Designing an antibody Fv against ThiS

An aspartate in a surface loop stands out in this site on the bacterial sulfur carrier protein ThiS, offering both a charged side chain and backbone groups for hydrogen bonding. Nearby lie other charged residues and several small or branched hydrophobic ones.

Target sequence: MTAEIIVVNGEARALEREVTLGELLASLGVAREGSAVALNDAVIPKGRIDAQPVRPGDRVEIIRAVAGG

Starting design: VH: QVQLVQSGAEVKKPGSSVKVSCKASGGSISNNVVSWVRQAPGQGLEWMGWIIPGYDAANYAQKFQGRVIITADESSNTAYMELNSLKSEDTAVYYCAKKKNNDDNGDYVTTRGYLDIWGQGTMVTVSS VL: DIVLTQTPLSLPVSLGDQASISCRSSQSLLHSDGNNYLHWYLQKPGQSPKLLIYKTSNRASGVPDRFSGSGSGTDFTLKISRVEAEDLGVYFCSQSVQALIFTFGAGTKLELK

Structure prediction before any mutation:
């Protein structure tokens, strides 16, 4: 349990099983259009998102278009 | 050496739009962060937004959300910034700038960095 | 939003003087990788900004060693040990600790007395 933590946009999240980055985004309800996703400070190309594993200790940043116009 | 060359100066009426181009040579923009920064006369630098052309991803500063559109054409190696509903306060020099991808000369896009290559700037004057 | 406050806004000097410019951030610029993402740019009259110092203290290529940067967290300083005529212009600090976002200080104009 304690070794199964990831950080998403600075907030800790339990990682109950190994998932792909694509599965993580889907579970968070994140639309991919107009967004970039980074894993451990590296932006992940859109074509690699569904194959990219997310492991304990990983840091994920979802970089979305800022609403507020 | 990468260079960014911007389109020429423009004079615009309030309420109109402007689209500034930024053409890169000596390297591709496809897997690079291109940011837009403006500078009003006698004032500081104001970040407007970024695009990563090869990732089909763009993001805008809150102040410009809804008025700015940042796009790119990978085949012409050119980024664009369009600012709509112009006001006199939008009179400024508009710069494009490229972020360094990483320190080890790879072509990954990193989330932290600095703007290392700047275009020459495009003066946009908004007056009645 | 992260606000960068530069002091002074104008710094009159004589050639050969030491100059010191402060940049204070409303939030820590320390990233979990151990780096402070605070950068310095110089804009000479009629020119685009040019990178001078990145990640607090690293000089960009071709920048003379009379330029040095220091600081951590929220408090940063740029020093010029001996001002030369080519150093005149406006100095901006900038942060990039937020992913792909860049914020700038208001600038410090280094000018002759």
């Amino acid at each position: 349990m304690t070794a199964e933590i990831i950080v998403v946009n600075g907030e800790a999240r339990a990682l109950e099983r190994e998932v792909t980055l694509g599965e993580l985004l889907a579970s968070l309800g994140v639309a991919r259009e107009g967004s970039a996703v980074a894993l451990n400070d590296a932006v992940i190309p859109k074509g690699r998102i569904d194959a990219q594993p997310v492991r304990p200790g990983d840091r994920v940043e979802i970089i979305r278009a800022v609403a507020g116009g | 050496q990468v260079q960014l060359v911007q389109s020429g100066a423009e004079v615009k009426k309030p309420g109109s739009s402007v689209k500034v181009s930024c053409k890169a040579s000596g390297g591709s923009i496809s897997n690079n962060v291109v940011s837009w920064v403006r500078q009003a006369p006698g004032q500081g630098l104001e970040w407007m937004g970024w695009i990563i052309p090869g990732y089909d991803a763009a993001n805008y500063a809150q102040k410009f959300q809804g008025r700015v559109i940042i796009t790119a054409d990978e085949s012409s190696n050119t980024a664009y910034m369009e600012l709509n509903s112009l006001k006199s306060e939008d009179t400024a020099v508009y710069y494009c700038a490229k972020k360094k991808n990483n320190d080890d000369n790879g072509d990954y896009v990193t989330t932290r960095g600095y703007l290392d290559i700047w275009g020459q700037g495009t003066m946009v004057t908004v007056s009645s | 939003d992260i606000v960068l406050t530069q002091t002074p806004l104008s710094l009159p000097v004589s050639l050969g003087d030491q100059a010191s410019i402060s940049c204070r951030s409303s939030q820590s610029l320390l990233h979990s990788d151990g780096n402070n993402y605070l950068h310095w740019y110089l804009q000479k009259p009629g020119q685009s900004p040019k990178l001078l110092i990145y990640k607090t203290s690293n000089r960009a290529s071709g920048v003379p060693d009379r330029f040095s940067g220091s600081g951590s967290g929220t408090d940063f300083t740029l020093k010029i040990s001996r001002v030369e005529a080519e150093d005149l212009g406006v100095y901006f600090c900038s942060q990039s600790v937020q992913a792909l976002i860049f914020t700038f200080g208001a600038g410090t104009k280094l000018e002759l007395k």

All structures and effects here come from computational prediction, and real binding may differ. Binder residues are labelled VH or VL and numbered sequentially along each chain, while unlabelled residues, such as that aspartate, D41, belong to the target. Each candidate is built on the incumbent, the best design so far, and compared with it.

The first candidate is VH Y55I/T111I. VH Y55 lies against V43, I44 and P45 and hydrogen bonds to the V43 backbone, while VH T111 bonds to the D41 backbone. Predicted affinity increases, and this becomes the incumbent. The pose shifts: VH I55 meets A36, and VH A58 gains a backbone bond with V66. VH I111 keeps the backbone pairing with D41 and also reaches A38 and E61, so broader nonpolar packing may contribute.

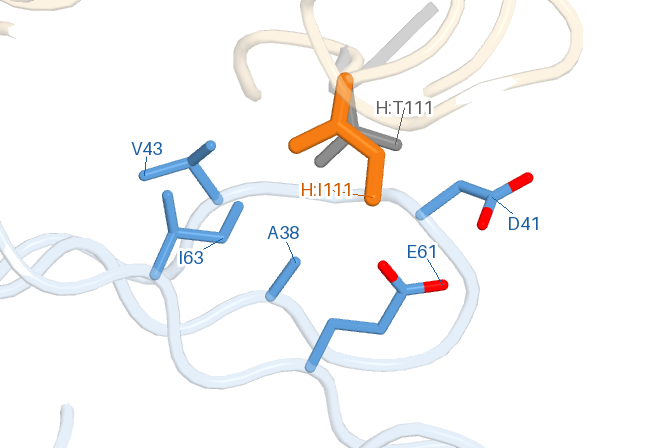
VH T111I near A38, D41 and E61, with the old side chain gray, the new one orange and target residues blue. Only one of the repeated predictions is pictured each time, with dashes for its possible hydrogen bonds; a bond that most other predictions lack is treated as absent in the text.

Next comes VH A58I/Y108V. VH A58 pairs with the V66 backbone, and VH Y108, in CDR-H3, covers A42, I44, P45 and R48. The modelled interaction gets much weaker. VH I58 preserves the backbone bond, but VH V108 reaches only A42, suggesting that valine is too small to replace the ring.

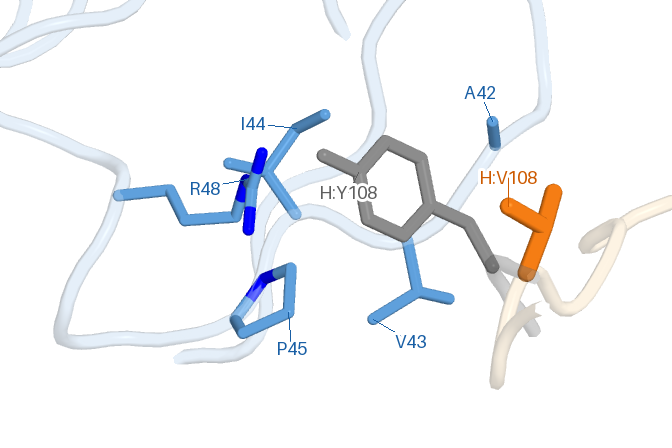
VH Y108V beside A42, I44, P45 and R48.

In VH N105D/T110S/R112G, the original asparagine touches A42, the threonine grazes D41, and the arginine forms salt bridges with D41 and E61. The combination is predicted to impair binding severely. No reliable pose emerges. Removing a positive charge and adding a negative one near these acids is a plausible cause.

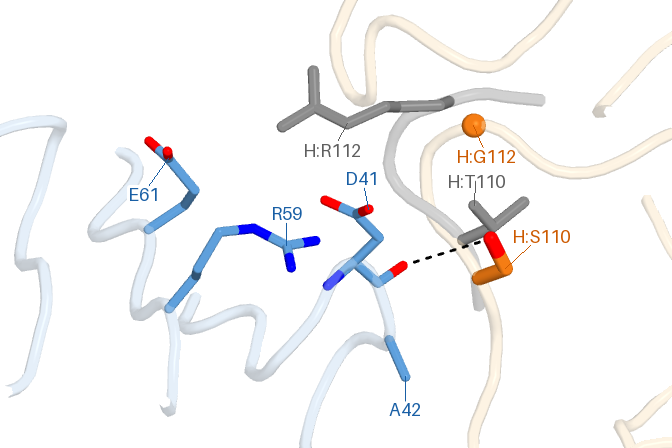
VH R112G and VH T110S with D41, A42, R59 and E61.

VH A58F with VL H31W replaces the backbone partner of V66 and a CDR-L1 histidine that hydrogen bonds to D41 and R59. Predicted affinity decreases. VH F58 rests on V66 without the backbone bond, and VL W31 only brushes the charged residues. The added bulk apparently fails to repay the lost hydrogen bonds.

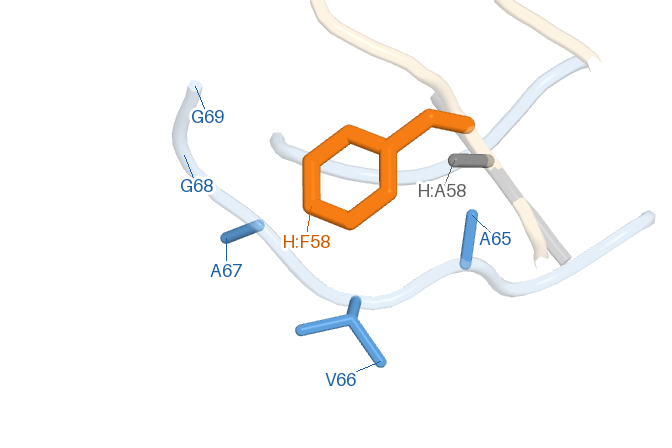
VH A58F alongside target residues A65 to G69.

Another candidate joins VH N59Q/R112Y to VL S32G. VH N59 lightly touches R64 and V66, VH R112 bridges the acids, and VL S32 skims R59. The modelled interaction weakens sharply, with no dependable placement of the antibody. Tyrosine cannot form salt bridges, which may matter, though the other changes could share responsibility.

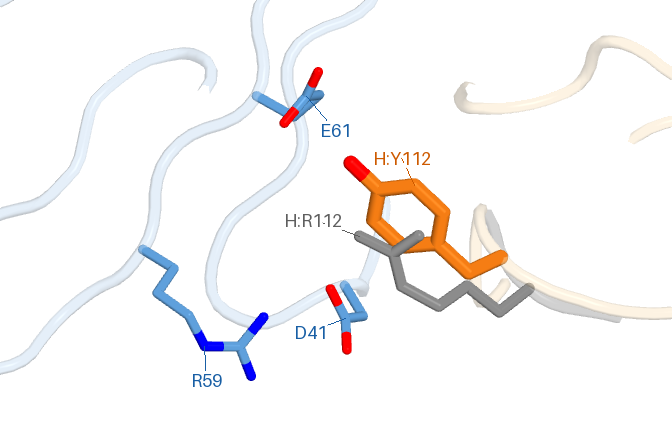
VH R112Y near D41, R59 and E61.

VL H31R/L100W alters the histidine at D41 and R59 and a CDR-L3 leucine resting on I63. It is predicted to impair binding. VL R31 gains a salt bridge to D41 but sits near the like-charged R59. VL W100 spreads over A36, A38, V43 and I63, while VH W50 loses I63. Repulsion or crowding may offset the wider contact.

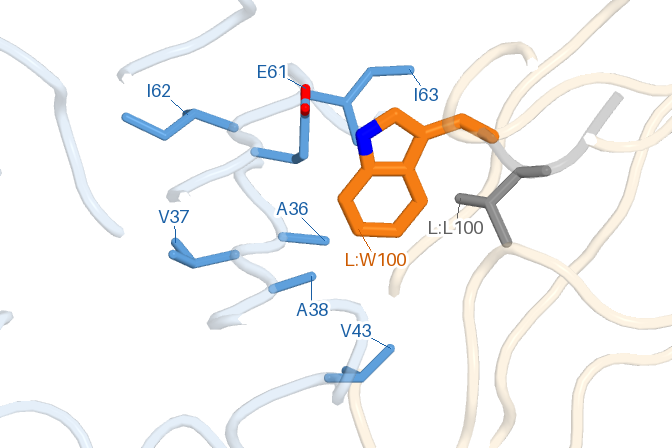
VL L100W among A36, A38, V43, E61 and I63.

With VH Y108K/V109L, the changes fall on the tyrosine over A42 and P45 and on a valine that packs against V43 and pairs with its backbone. Predicted affinity drops steeply. VH L109 retains both interactions, whereas VH K108 finds no stable contact, so losing the ring is the likelier explanation.

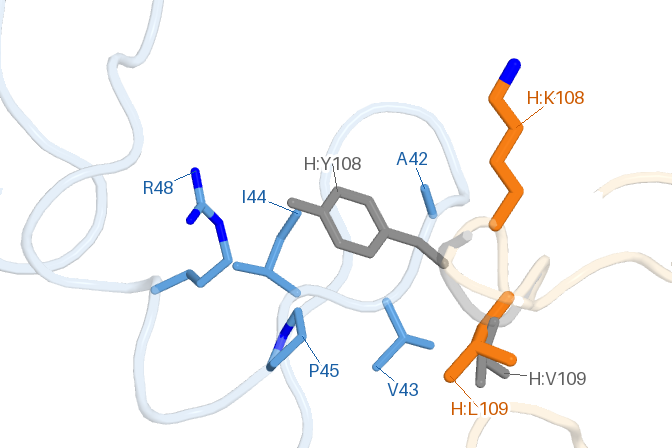
VH Y108K and VH V109L with A42, V43, P45 and R48.

VH Y108T/T110R/R112V replaces the same tyrosine, the threonine grazing D41 and the bridging arginine. The modelled interaction gets weaker. VH T108 touches only A42, and VH R110 and VH V112 lie against D41 without salt bridges. The pose shifts, and the V66 backbone bond disappears. An arginine elsewhere in the loop seems unable to take over the charge pairing.

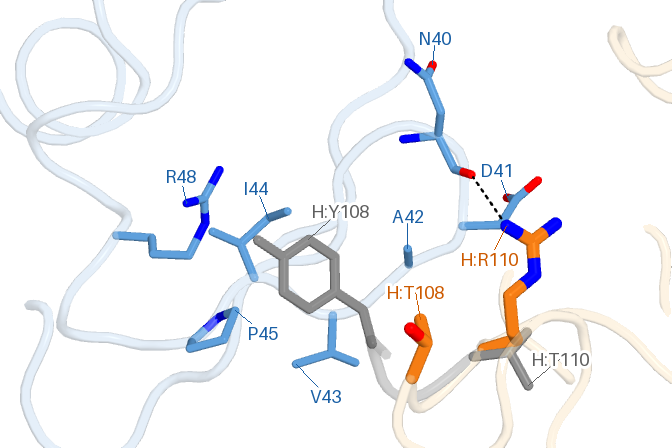
VH Y108T and VH T110R near D41, A42, P45 and R48.

Consider VH I55M/A57V/I111Y. VH I55 contacts A36, VH A57 just reaches A65, and VH I111 sits against A38, D41 and E61. A large decrease in predicted affinity follows, and the pose is uncertain. Tyrosine might not fit where isoleucine does, but no contacts are available to check this.

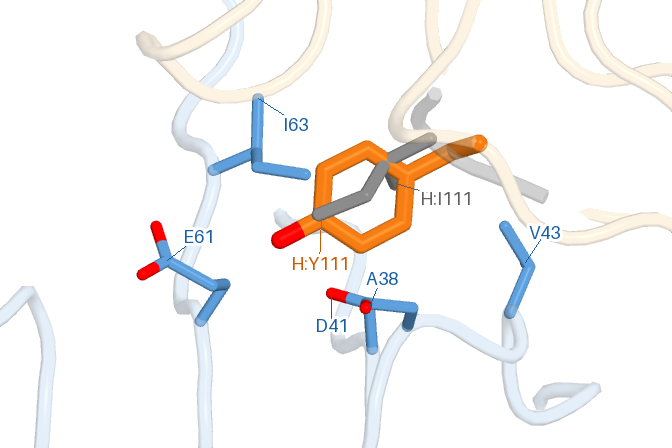
VH I111Y beside A38, D41, E61 and I63.

VH Y108E with VL L100E exchanges the ring over A42 and P45 and the leucine on I63. The pair is predicted to impair binding greatly, and no trustworthy complex results. Placing carboxylates on these largely nonpolar surfaces probably costs hydration while giving up packing.

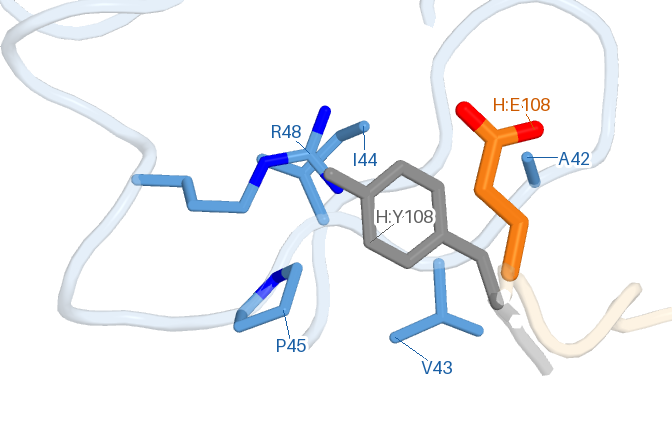
VH Y108E with A42, I44, P45 and R48.

VH A58P/V109I/I111S changes the residues whose backbones pair with V66, V43 and D41, respectively. The modelled interaction gets far weaker, in a different pose. VH P58, which lacks an amide hydrogen, loses the V66 bond. The other pairings survive, but VH I109 no longer packs on V43 and VH S111 loses A38 and E61. Any of these losses could contribute.

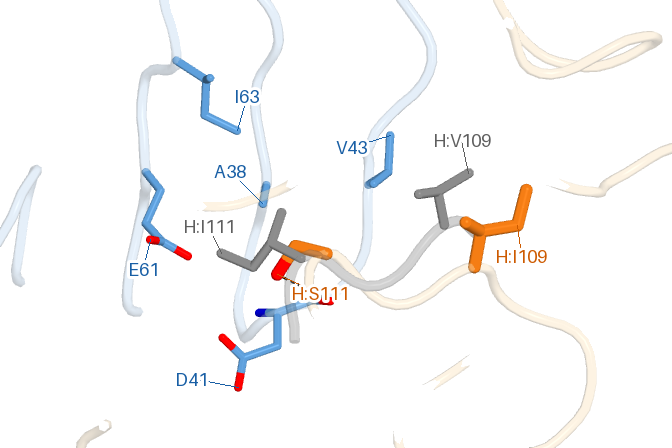
VH I111S and VH V109I near A38, D41, V43 and E61.

In VH W50R/A57I/R112N, the starting residues are a tryptophan on I63, an alanine at the edge of A65 and the arginine at D41 and E61. Predicted affinity falls heavily, and the antibody cannot be placed with confidence. Losing the salt bridges while bringing charge to I63 is a likely reason.

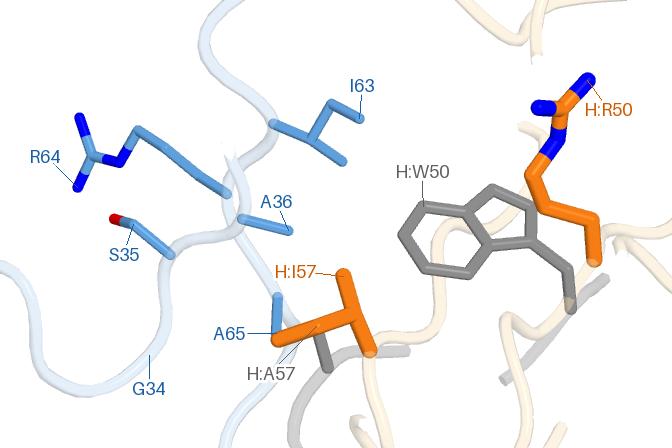
VH A57I and VH W50R with A36, I63, R64 and A65.

VH D56E with VL D33I replaces two aspartates: the CDR-H2 one hydrogen bonds to the G69 backbone, and the CDR-L1 one sits close to D41. The changes are predicted to improve binding, and both enter the incumbent. VH E56 pairs with the G68 backbone, and VL I33 only grazes D41 and R59. Relief of repulsion near D41 may help, as may new packing of VH N59 on A65 and VH Y60 on V66.

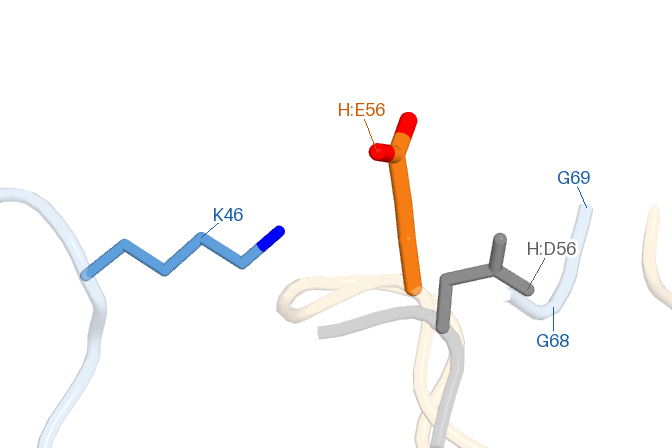
VH D56E near K46, G68 and G69.

VH I52L with VL L100F changes an isoleucine that scarcely reaches V43 and the leucine on I63. Predicted affinity is essentially unchanged, so the incumbent stays. VH L52 now packs against V43, and VL F100 spans A36, V43 and I63. These hydrophobic surfaces appear to tolerate the extra contact without rewarding it.

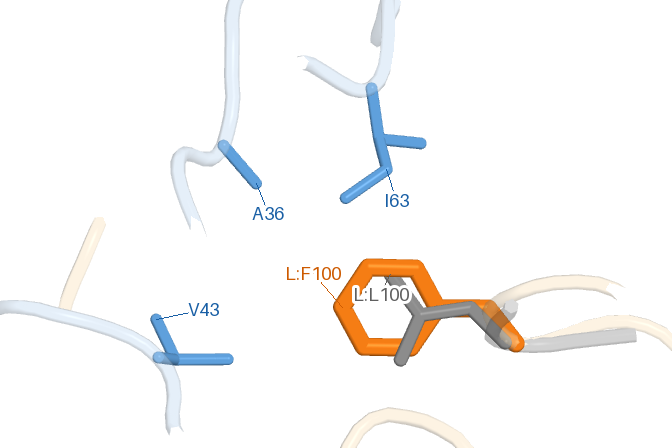
VL L100F with A36, V43 and I63.

VH I52L/K99Q with VL L100F revisits those residues near V43 and I63 and adds a change at a CDR-H3 lysine with no lasting target contact. The modelled interaction gets stronger, and all three changes are kept. VH L52 meets V43, and VL F100 covers V43 and I63, while VH Y108 loses P45 and a hydrogen bond to R48. Only VH K99Q separates this candidate from the previous one, yet the glutamine has no stable target contact either. The contacts do not explain the gain, which may be an indirect effect on the loop.

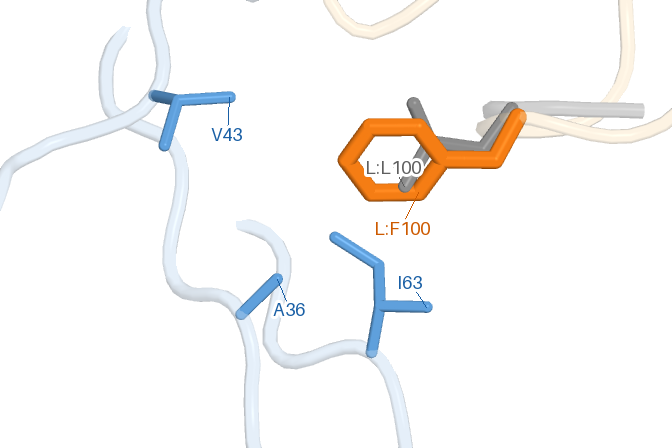
VL L100F beside A36, V43 and I63.

VH V109M/I111E with VL Y37N alters the valine paired with V43, the isoleucine against A38, D41, E61 and I63, and a tyrosine that brushes D41. Predicted affinity decreases greatly, with no convincing pose. A glutamate next to D41 and E61 would plausibly be repelled, although its effect is not isolated.

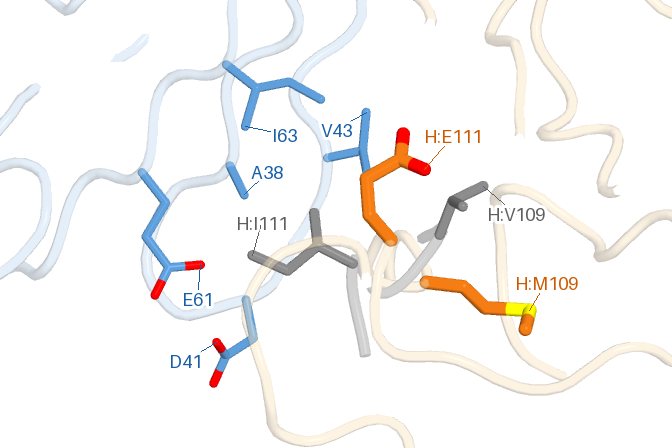
VH I111E and VH V109M near D41, V43, E61 and I63.

The best design carries VH I52L/Y55I/D56E/K99Q/T111I and VL D33I/L100F. Its interface is modelled with confidence, and its predicted affinity is far higher than that of the starting design.

Final design: VH: QVQLVQSGAEVKKPGSSVKVSCKASGGSISNNVVSWVRQAPGQGLEWMGWILPGIEAANYAQKFQGRVIITADESSNTAYMELNSLKSEDTAVYYCAKQKNNDDNGDYVTIRGYLDIWGQGTMVTVSS VL: DIVLTQTPLSLPVSLGDQASISCRSSQSLLHSIGNNYLHWYLQKPGQSPKLLIYKTSNRASGVPDRFSGSGSGTDFTLKISRVEAEDLGVYFCSQSVQAFIFTFGAGTKLELK

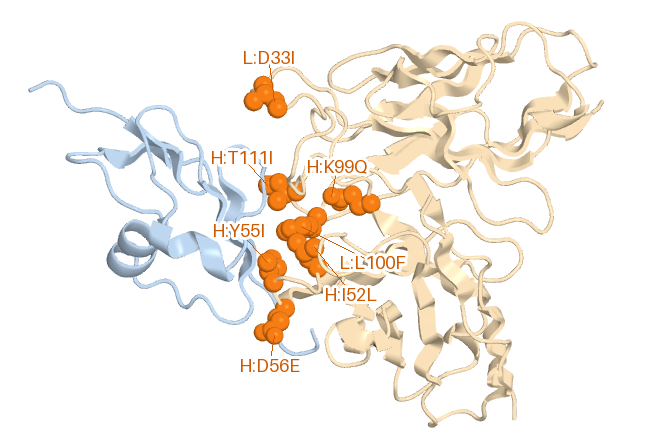
The whole final complex, with the target pale blue, the binder pale orange and side chains that differ from the start as orange spheres.

The predictions favor a binder that pairs its backbone with D41, V43 and V66, here through VH I111, VH V109 and VH A58. They favor an arginine at VH 112 facing D41 and E61, a branched hydrophobic side chain at VH 111, and the tyrosine at VH 108 over A42. V43 and I63 suit nonpolar partners, such as leucine at VH 52, isoleucine at VH 55 and phenylalanine at VL 100. Glutamine is preferred to lysine at VH 99 in this setting.

The modelling argues against acids near D41 and E61, charges on the hydrophobic surfaces, proline at VH 58, and bulk that sacrifices hydrogen bonds. Because the changes come in groups, most of these preferences remain inferences.